# Shaping a minibinder against a DUF5615 family PIN-like protein

The surface this binder covers on its target, a bacterial DUF5615 family PIN-like protein, has two parts. One is a helix where acidic side chains sit beside exposed hydrophobic ones. The other is the edge of a strand near the C-terminus, with a hydrophobic patch alongside it. The 78-residue minibinder lays two helices and a short strand across this area.

Target sequence: MLRFLIDENLPSRFAPWQGEAFEHVLTVGPGWSDDEVWTYAKAKGLVIVTKDADFSDRLMLDGPPPKVVHLRVGNLRLKALRAFISTVWPSVVASLESASLVDVFSDRIETVD

Starting binder sequence: QDAEERERERRRRRRWKRRIMRRQARRFRRLLKRFELARRRGGNREEIIYYLIEFIEVLVHFARFLKAMDNRRVVYIQ

Predicted complex (target, then binder):
């Protein structure tokens, strides 16, 4: 079962990311640097979910684990984000079976194995 | 319109590739400097082997990056 670490600038009280499969940086490591987030995700086998290119860049430099989901959708209000994430999340999960990086755009998913 | 979007995506991918290449090159140069300093000091066998292993790791990561760029896939939503 995939488990996720949600980066600090994404909502923490967010219905699509509730439950045992999800941890949030603000809960487990408030004030953590990107390096601390990376190290924690790697140690715990968590997939990082972020809007920040720095994690996808680091994946290319250092390799998985961890895997990264990079959300490349603009600044959506919470309601719109909920609808979008609920729609796309099954495809994200399916893509992670073979991909180490999942780039999520408003109209498509791009993956890198 | 579609042609412009595809061209914007090609430029985005080229910029991303260039950014990663520059970062890898900096890692390589940093390790090379440390290796040369250790050699100049007459570093012992263990120290030299340590830097050679780090150098090889940088090359392995670089090779993986190049392979990863060949394996991109696109899935359209809706």
């Amino acid at each position: 079962m995939l488990r996720f670490l949600i980066d600090e600038n994404l909502p923490s009280r967010f219905a699509p990311w509730q439950g045992e499969a999800f941890e949030h940086v603000l809960t487990v490591g408030p004030g953590w640097s990107d390096d601390e987030v990376w190290t924690y995700a790697k140690a715990k086998g968590l997939v990082i979910v972020t809007k920040d290119a720095d994690f996808s860049d680091r994946l290319m430099l250092d390799g998985p684990p961890p895997k990264v989901v990079h959300l490349r959708v603009g600044n959506l209000r919470l309601k719109a984000l909920r609808a979008f994430i609920s729609t796309v999340w099954p495809s994200v999960v399916a893509s992670l079976e073979s991909a180490s990086l999942v780039d999520v755009f408003s109209d498509r998913i791009e993956t890198v194995d | 319109q579609d042609a412009e979007e595809r061209e914007r995506e090609r430029r985005r991918r080229r910029r991303w590739k260039r950014r990663i290449m520059r970062r890898q090159a900096r890692r390589f140069r940093r390790l090379l400097k440390r290796f040369e300093l250790a050699r100049r000091r007459g570093g012992n066998r263990e120290e030299i082997i340590y830097y050679l292993i780090e150098f090889i790791e940088v090359l392995v990561h670089f090779a993986r990056f190049l392979k990863a760029m060949d394996n991109r896939r696109v899935v359209y939503i809706q």

Every structure and effect on binding described here comes from computation, with nothing measured in the lab. Each design was made from the best design so far and compared with it, and all changes are to the binder.

## 1. R8K

R8, in the binder's first helix, had no stable contact with the target. Swapping it for lysine was predicted to be neutral. K8 kept the charge and likewise found no partner, so the starting design stayed in place.

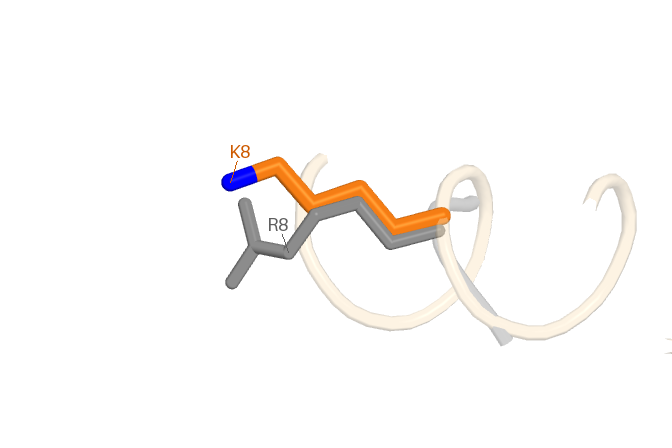
R8K, with no target residue near enough to draw; close-ups show old side chains in gray, new ones in orange and target residues in blue. The close-ups each come from a single predicted structure, whose polar contacts are dashed; the text counts only contacts that most of the models share.

## 2. R23H + R73Y + I77M

R23 formed a salt bridge with the target's D57 and leaned on L61. R73 paired its backbone with the target's T111, while I77 hydrogen-bonded to the backbone of D107 and nestled against F84, V88 and R108.

Computed binding went down sharply, and the variant could not be placed reliably on the target. Histidine is shorter than arginine and mostly uncharged, so it may have given up the salt bridge, but any of the three changes could be responsible.

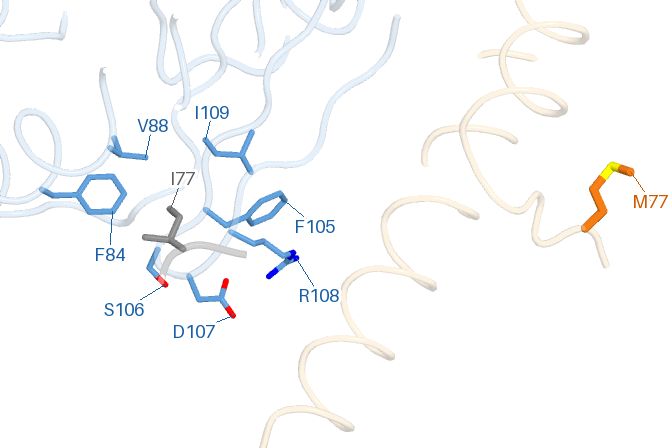
I77M near the target's F84, V88 and F105 to I109, with the variant overlaid on the earlier design's pose.

## 3. R13I + R19A

These first-helix arginines formed salt bridges to the target, R13 with E110 and R19 with D57. Replacing both was predicted to be deleterious, and no trustworthy pose emerged. Neither isoleucine nor alanine can pair with a carboxylate, which is a plausible cause.

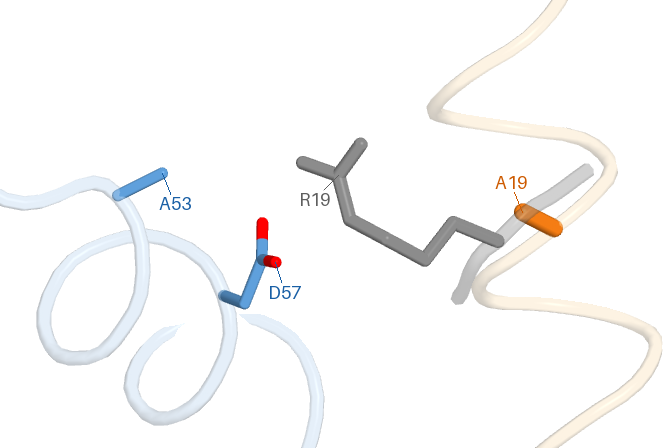
R19A beside the target's A53 and D57.

## 4. E9D + W16F + Y76W

E9 made a salt bridge with the target's R108, and Y76 rested against that same arginine. W16 hydrogen-bonded to the target's D57 and covered M60 and L101.

Computed binding fell steeply, leaving the pose uncertain. Phenylalanine lacks tryptophan's hydrogen-bonding ring NH, though the shorter acid at 9 or the larger ring at 76 may also have mattered.

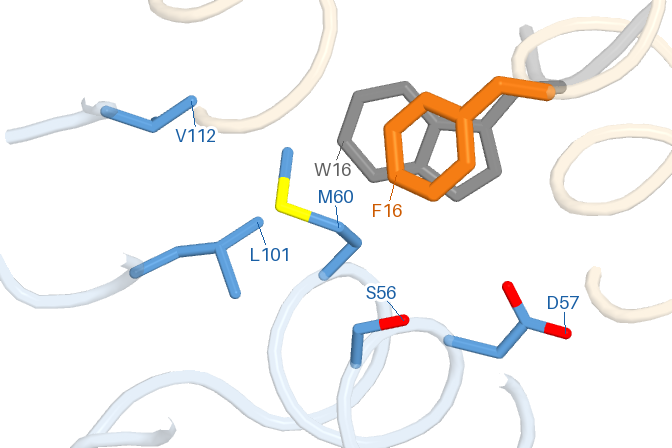
W16F among the target's S56, D57, M60, L101 and V112.

## 5. I20L + R23K

I20 lay against the target's D57 and M60. One helical turn along, R23 paired with D57 and touched L61. With both replaced, computed binding went up, and this became the best design so far.

L20 kept the old contacts and also reached the target's L61, while K23 formed salt bridges with both D54 and D57. The pair seems to fit this mixed acidic and greasy helix better, although the gain cannot be divided between them.

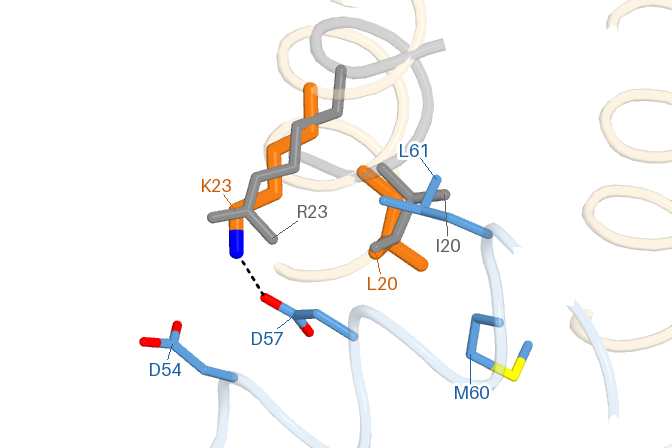
I20L and R23K facing the target's D54, D57, M60 and L61.

## 6. F65I + A68V

In the binder's second helix, F65 sat against the target's M60, and A68 only grazed M60 and V112. The two changes were predicted to be strongly deleterious.

V68 now met M60, but I65 lay against L61 instead, and the binder's L20 and K23 both lost touch with L61. Beta-branched residues suit helices poorly, and these may have disturbed the fit around the target's hydrophobic pair.

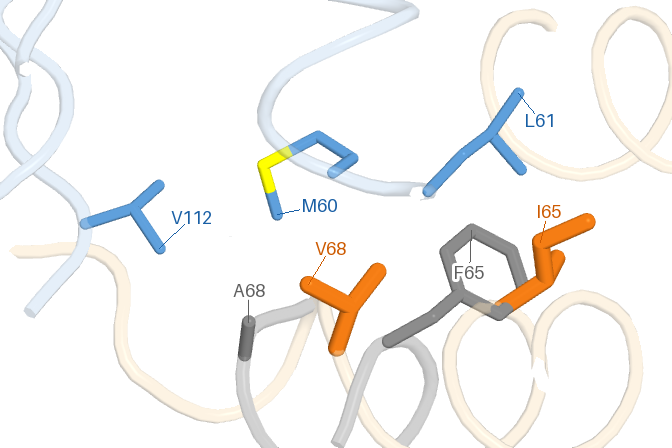
F65I and A68V near the target's M60, L61 and V112.

## 7. R72K

The binder's R72, in the loop leading into its strand, formed a salt bridge with the target's E110 and touched V112. Lysine here was predicted to be beneficial and was carried forward.

K72 kept the E110 bridge and let go of V112, while the binder's F65 gained contact with the target's S100. The slimmer side chain may have let the neighboring helix settle, but the contacts offer no clear explanation.

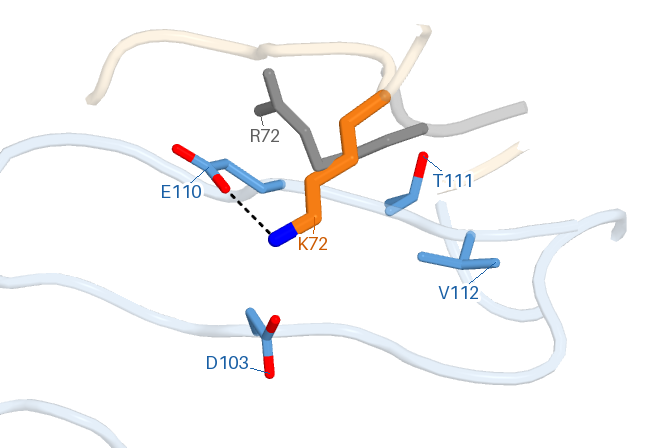
R72K with the target's D103, E110, T111 and V112.

## 8. H61N + V75L + I77L

The binder's H61 by now had no lasting contact. V75 paired its backbone with the target's I109, and I77 bonded to the D107 backbone from its place beside F84, V88 and R108. Computed binding rose, and all three changes were kept.

N61 merely brushed the target's G63 and P64. Both leucines preserved the backbone hydrogen bonds, and L77 added contact with I109. Better filling of the hydrophobic patch is a reasonable guess, but none of these changes was tested alone.

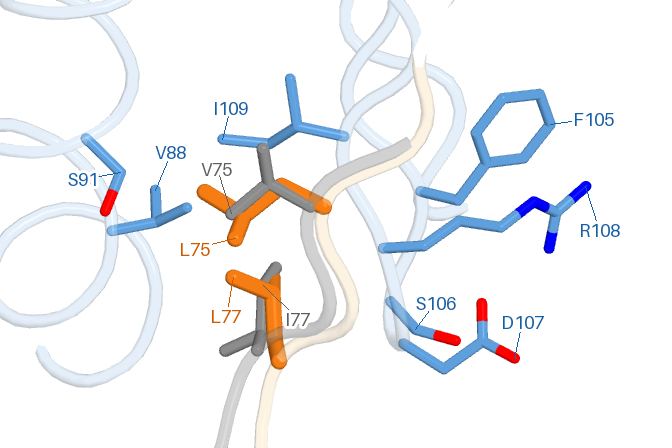
I77L and V75L by the target's V88, S91 and F105 to I109.

## 9. R12F

R12, in the first helix, sat close to the target's R108, a like charge. Phenylalanine in its place sent computed binding down by a large margin.

F12 lay against the target's R72, while in the second helix the binder's F62 came away from M60 and L61, and F65 from P64. Any relief from repulsion was apparently outweighed by this distant loosening, whose cause is unclear.

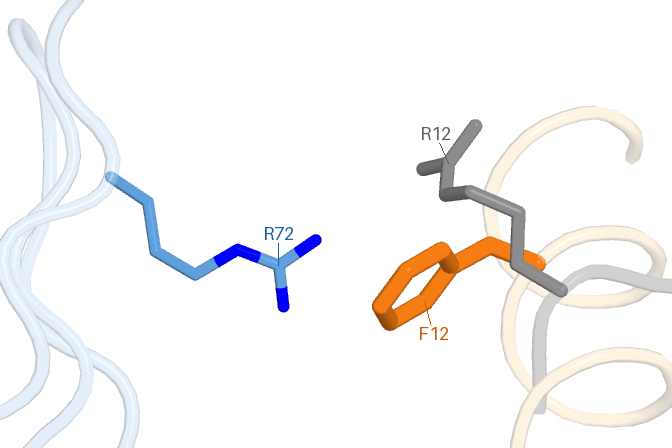
R12F next to the target's R72.

## 10. R12F + E54R

This design paired the same replacement of R12, near the target's R108, with a charge reversal at E54, a second-helix residue with no steady partner. The predicted effect was strongly deleterious.

R54 made no stable contact, F12 again met the target's R72, and the binder's F62 again left M60 and L61. R12F alone was enough for a large drop, so little can be concluded about E54R.

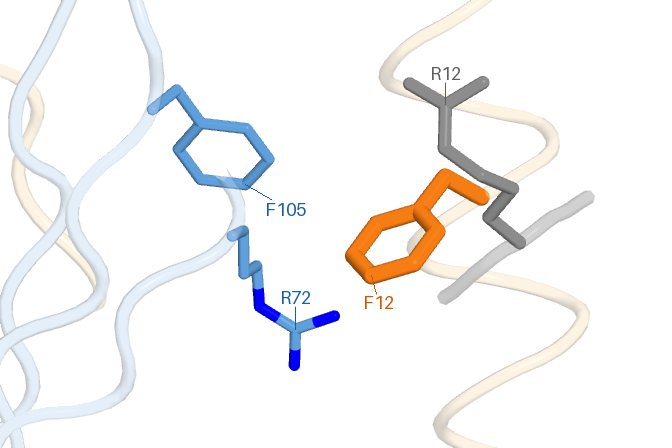
R12F with the target's R72 and F105.

## 11. Y76V + L77R

Y76 rested on the target's R108, and L77 occupied the patch formed by F84, V88 and I109. Changing both brought computed binding down.

V76 lost hold of the target. R77 stayed by F84 and V88 and hydrogen-bonded to the backbone of F105 and S106, but gave up the I109 contact and the backbone bond to D107. Losing the aromatic ring and putting a charge in a greasy patch could each have been costly.

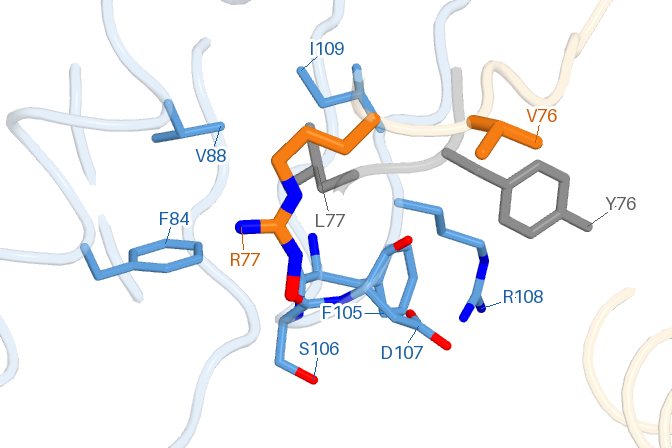
L77R and Y76V near the target's F84, V88 and F105 to I109.

## 12. E57R

The binder's E57, in the second helix, had no consistent contact with the target. Reversing its charge was predicted to be deleterious.

R57 found no partner either, yet the binder's F62 and F65 lost hydrophobic contacts. The effect was presumably indirect, perhaps from adding positive charge to an already arginine-rich binder.

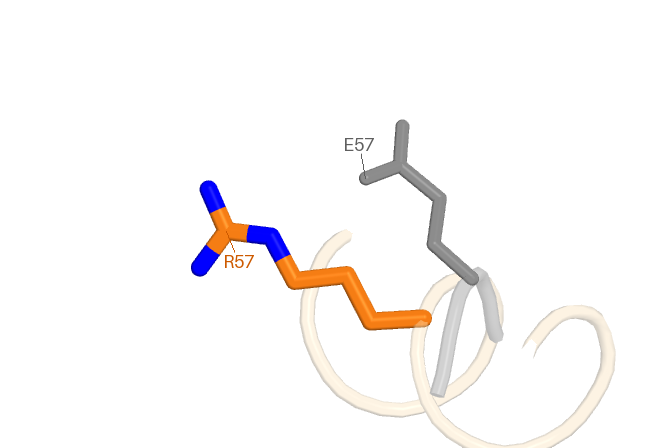
E57R, with no target residue within drawing range.

## 13. R8K + Q24F + M69I

R8 was free of the target. Q24 touched the target's L61 and hydrogen-bonded to its backbone, and M69 reached M60. Computed binding went down with this combination.

F24 only skimmed L61, and I69 only skimmed M60. Since R8K had been neutral earlier, the likelier causes are the lost glutamine hydrogen bond and the shorter reach of isoleucine.

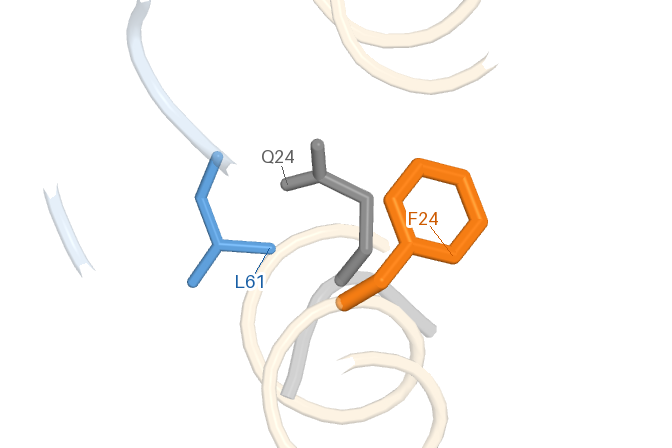
Q24F beside the target's L61.

## 14. F62R + R64L + L77V

F62 covered the target's M60 and L61, R64 hydrogen-bonded to the backbone of D113, and L77 filled the patch by F84 and V88. The trio caused a large fall in computed binding.

Neither R62 nor L64 held on to the target. The smaller V77 kept its backbone bond but no longer reached F84. Each change removed an interaction, so the blame may be shared.

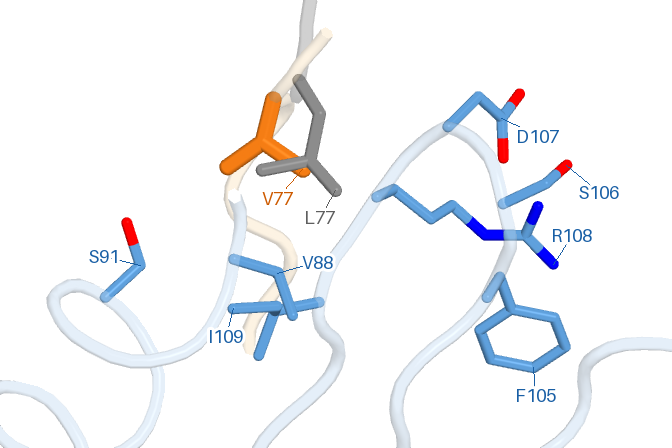
L77V near the target's V88, S91 and F105 to I109.

## 15. R73K

Besides its backbone pairing with the target's T111, R73 made a salt bridge with D113 and a hydrogen bond to S98. Lysine left computed binding about the same and was not adopted.

K73 lost only the S98 bond, which suggests that this bond contributed little.

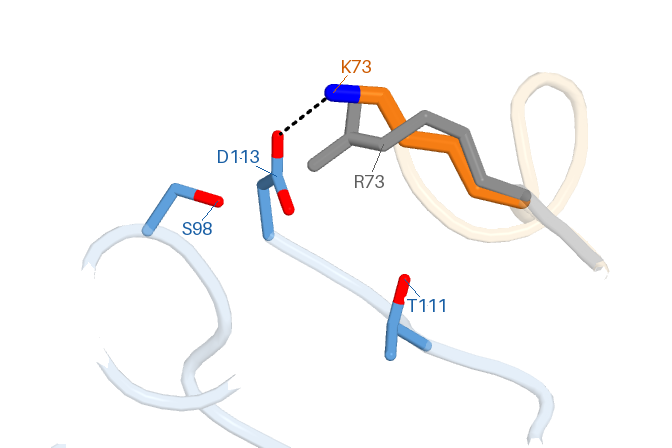
R73K with the target's S98, T111 and D113.

## 16. E9V + R12F + R73K

E9 and R12 each sat near a like charge on the target, E110 and R108 respectively, while R73 engaged S98, T111 and D113. Together the changes were predicted to be deleterious.

V9 touched the target's R108, F12 touched its R72 and F105, and K73 behaved as before. The binder's F62 once more lost M60. The drop was milder than with R12F alone, so E9V may have compensated in part, though it was never tested separately.

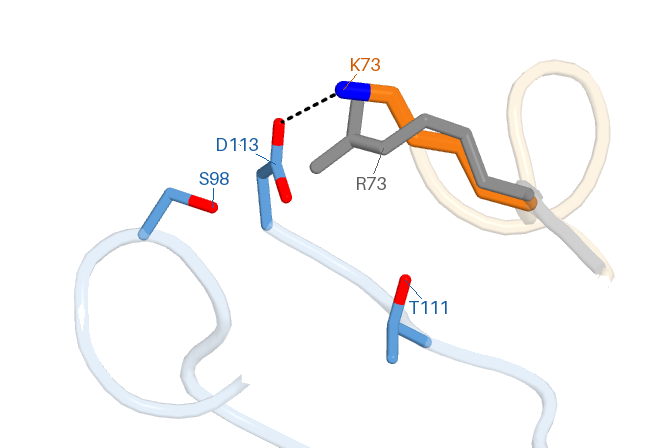
R73K beside the target's S98, T111 and D113.

## 17. R8K + W16Q

R8 still had no partner, whereas W16 hydrogen-bonded to the target's D57 and lay over M60 and L101. Computed binding went down.

Q16 made only glancing contact with D57 and M60. Given the earlier neutral result for R8K, losing tryptophan is the probable cause: glutamine can donate a hydrogen bond but has no broad ring to cover hydrophobic surface.

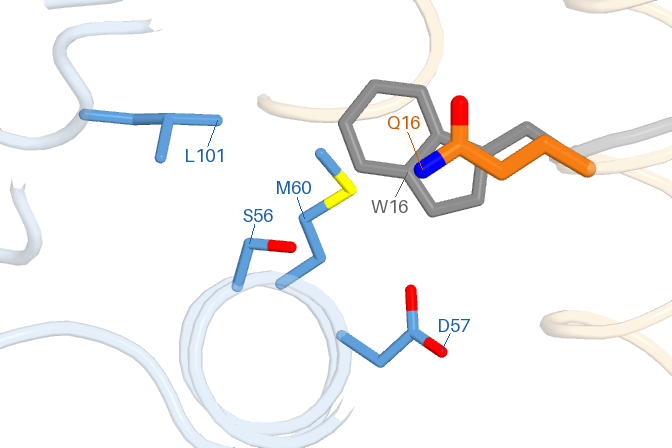
W16Q among the target's S56, D57, M60 and L101.

## What this target wants from a binder

Design 8 was the best overall, carrying I20L + R23K + H61N + R72K + V75L + I77L. Its predicted binding was far better than the starting design's, and its interface was modelled with confidence.

Final binder sequence: QDAEERERERRRRRRWKRRLMRKQARRFRRLLKRFELARRRGGNREEIIYYLIEFIEVLVNFARFLKAMDNKRVLYLQ

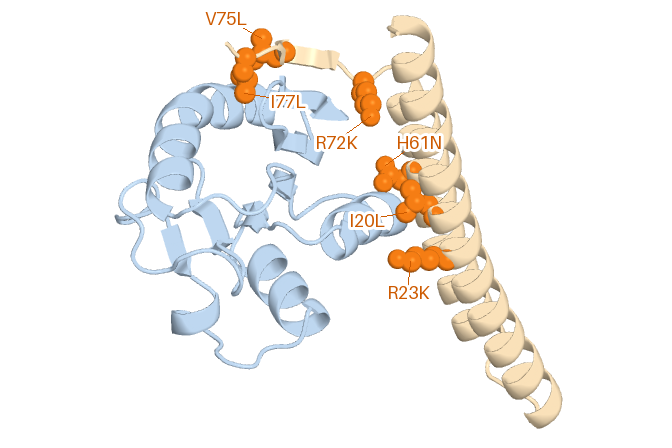
The final complex, with the target in pale blue, the binder in pale orange and side chains that differ from the start as orange spheres.

On the target's helix, the predictions favor large hydrophobic side chains around M60 and L61, supplied by the binder's W16, L20, F62, F65 and M69. They also favor polar partners at the rim: the binder's R19, K23 and R27 for the acidic D57 and D62, and its Q24 for the L61 backbone.

Along the target's strand, they favor backbone pairing from binder positions 73, 75 and 77, with leucine at 77 for the patch of F84, V88 and I109, and tyrosine at 76 against R108. Lysine was preferred to arginine at binder position 72, opposite E110, while either served at 73, opposite D113.

The changes to avoid, judging by the predictions, are R12F, E57R and probably any loss of tryptophan at 16. Designs that shrank or charged the hydrophobic anchors, or removed the rim's polar contacts, also fared worse, though those changes came in groups and their individual costs remain uncertain.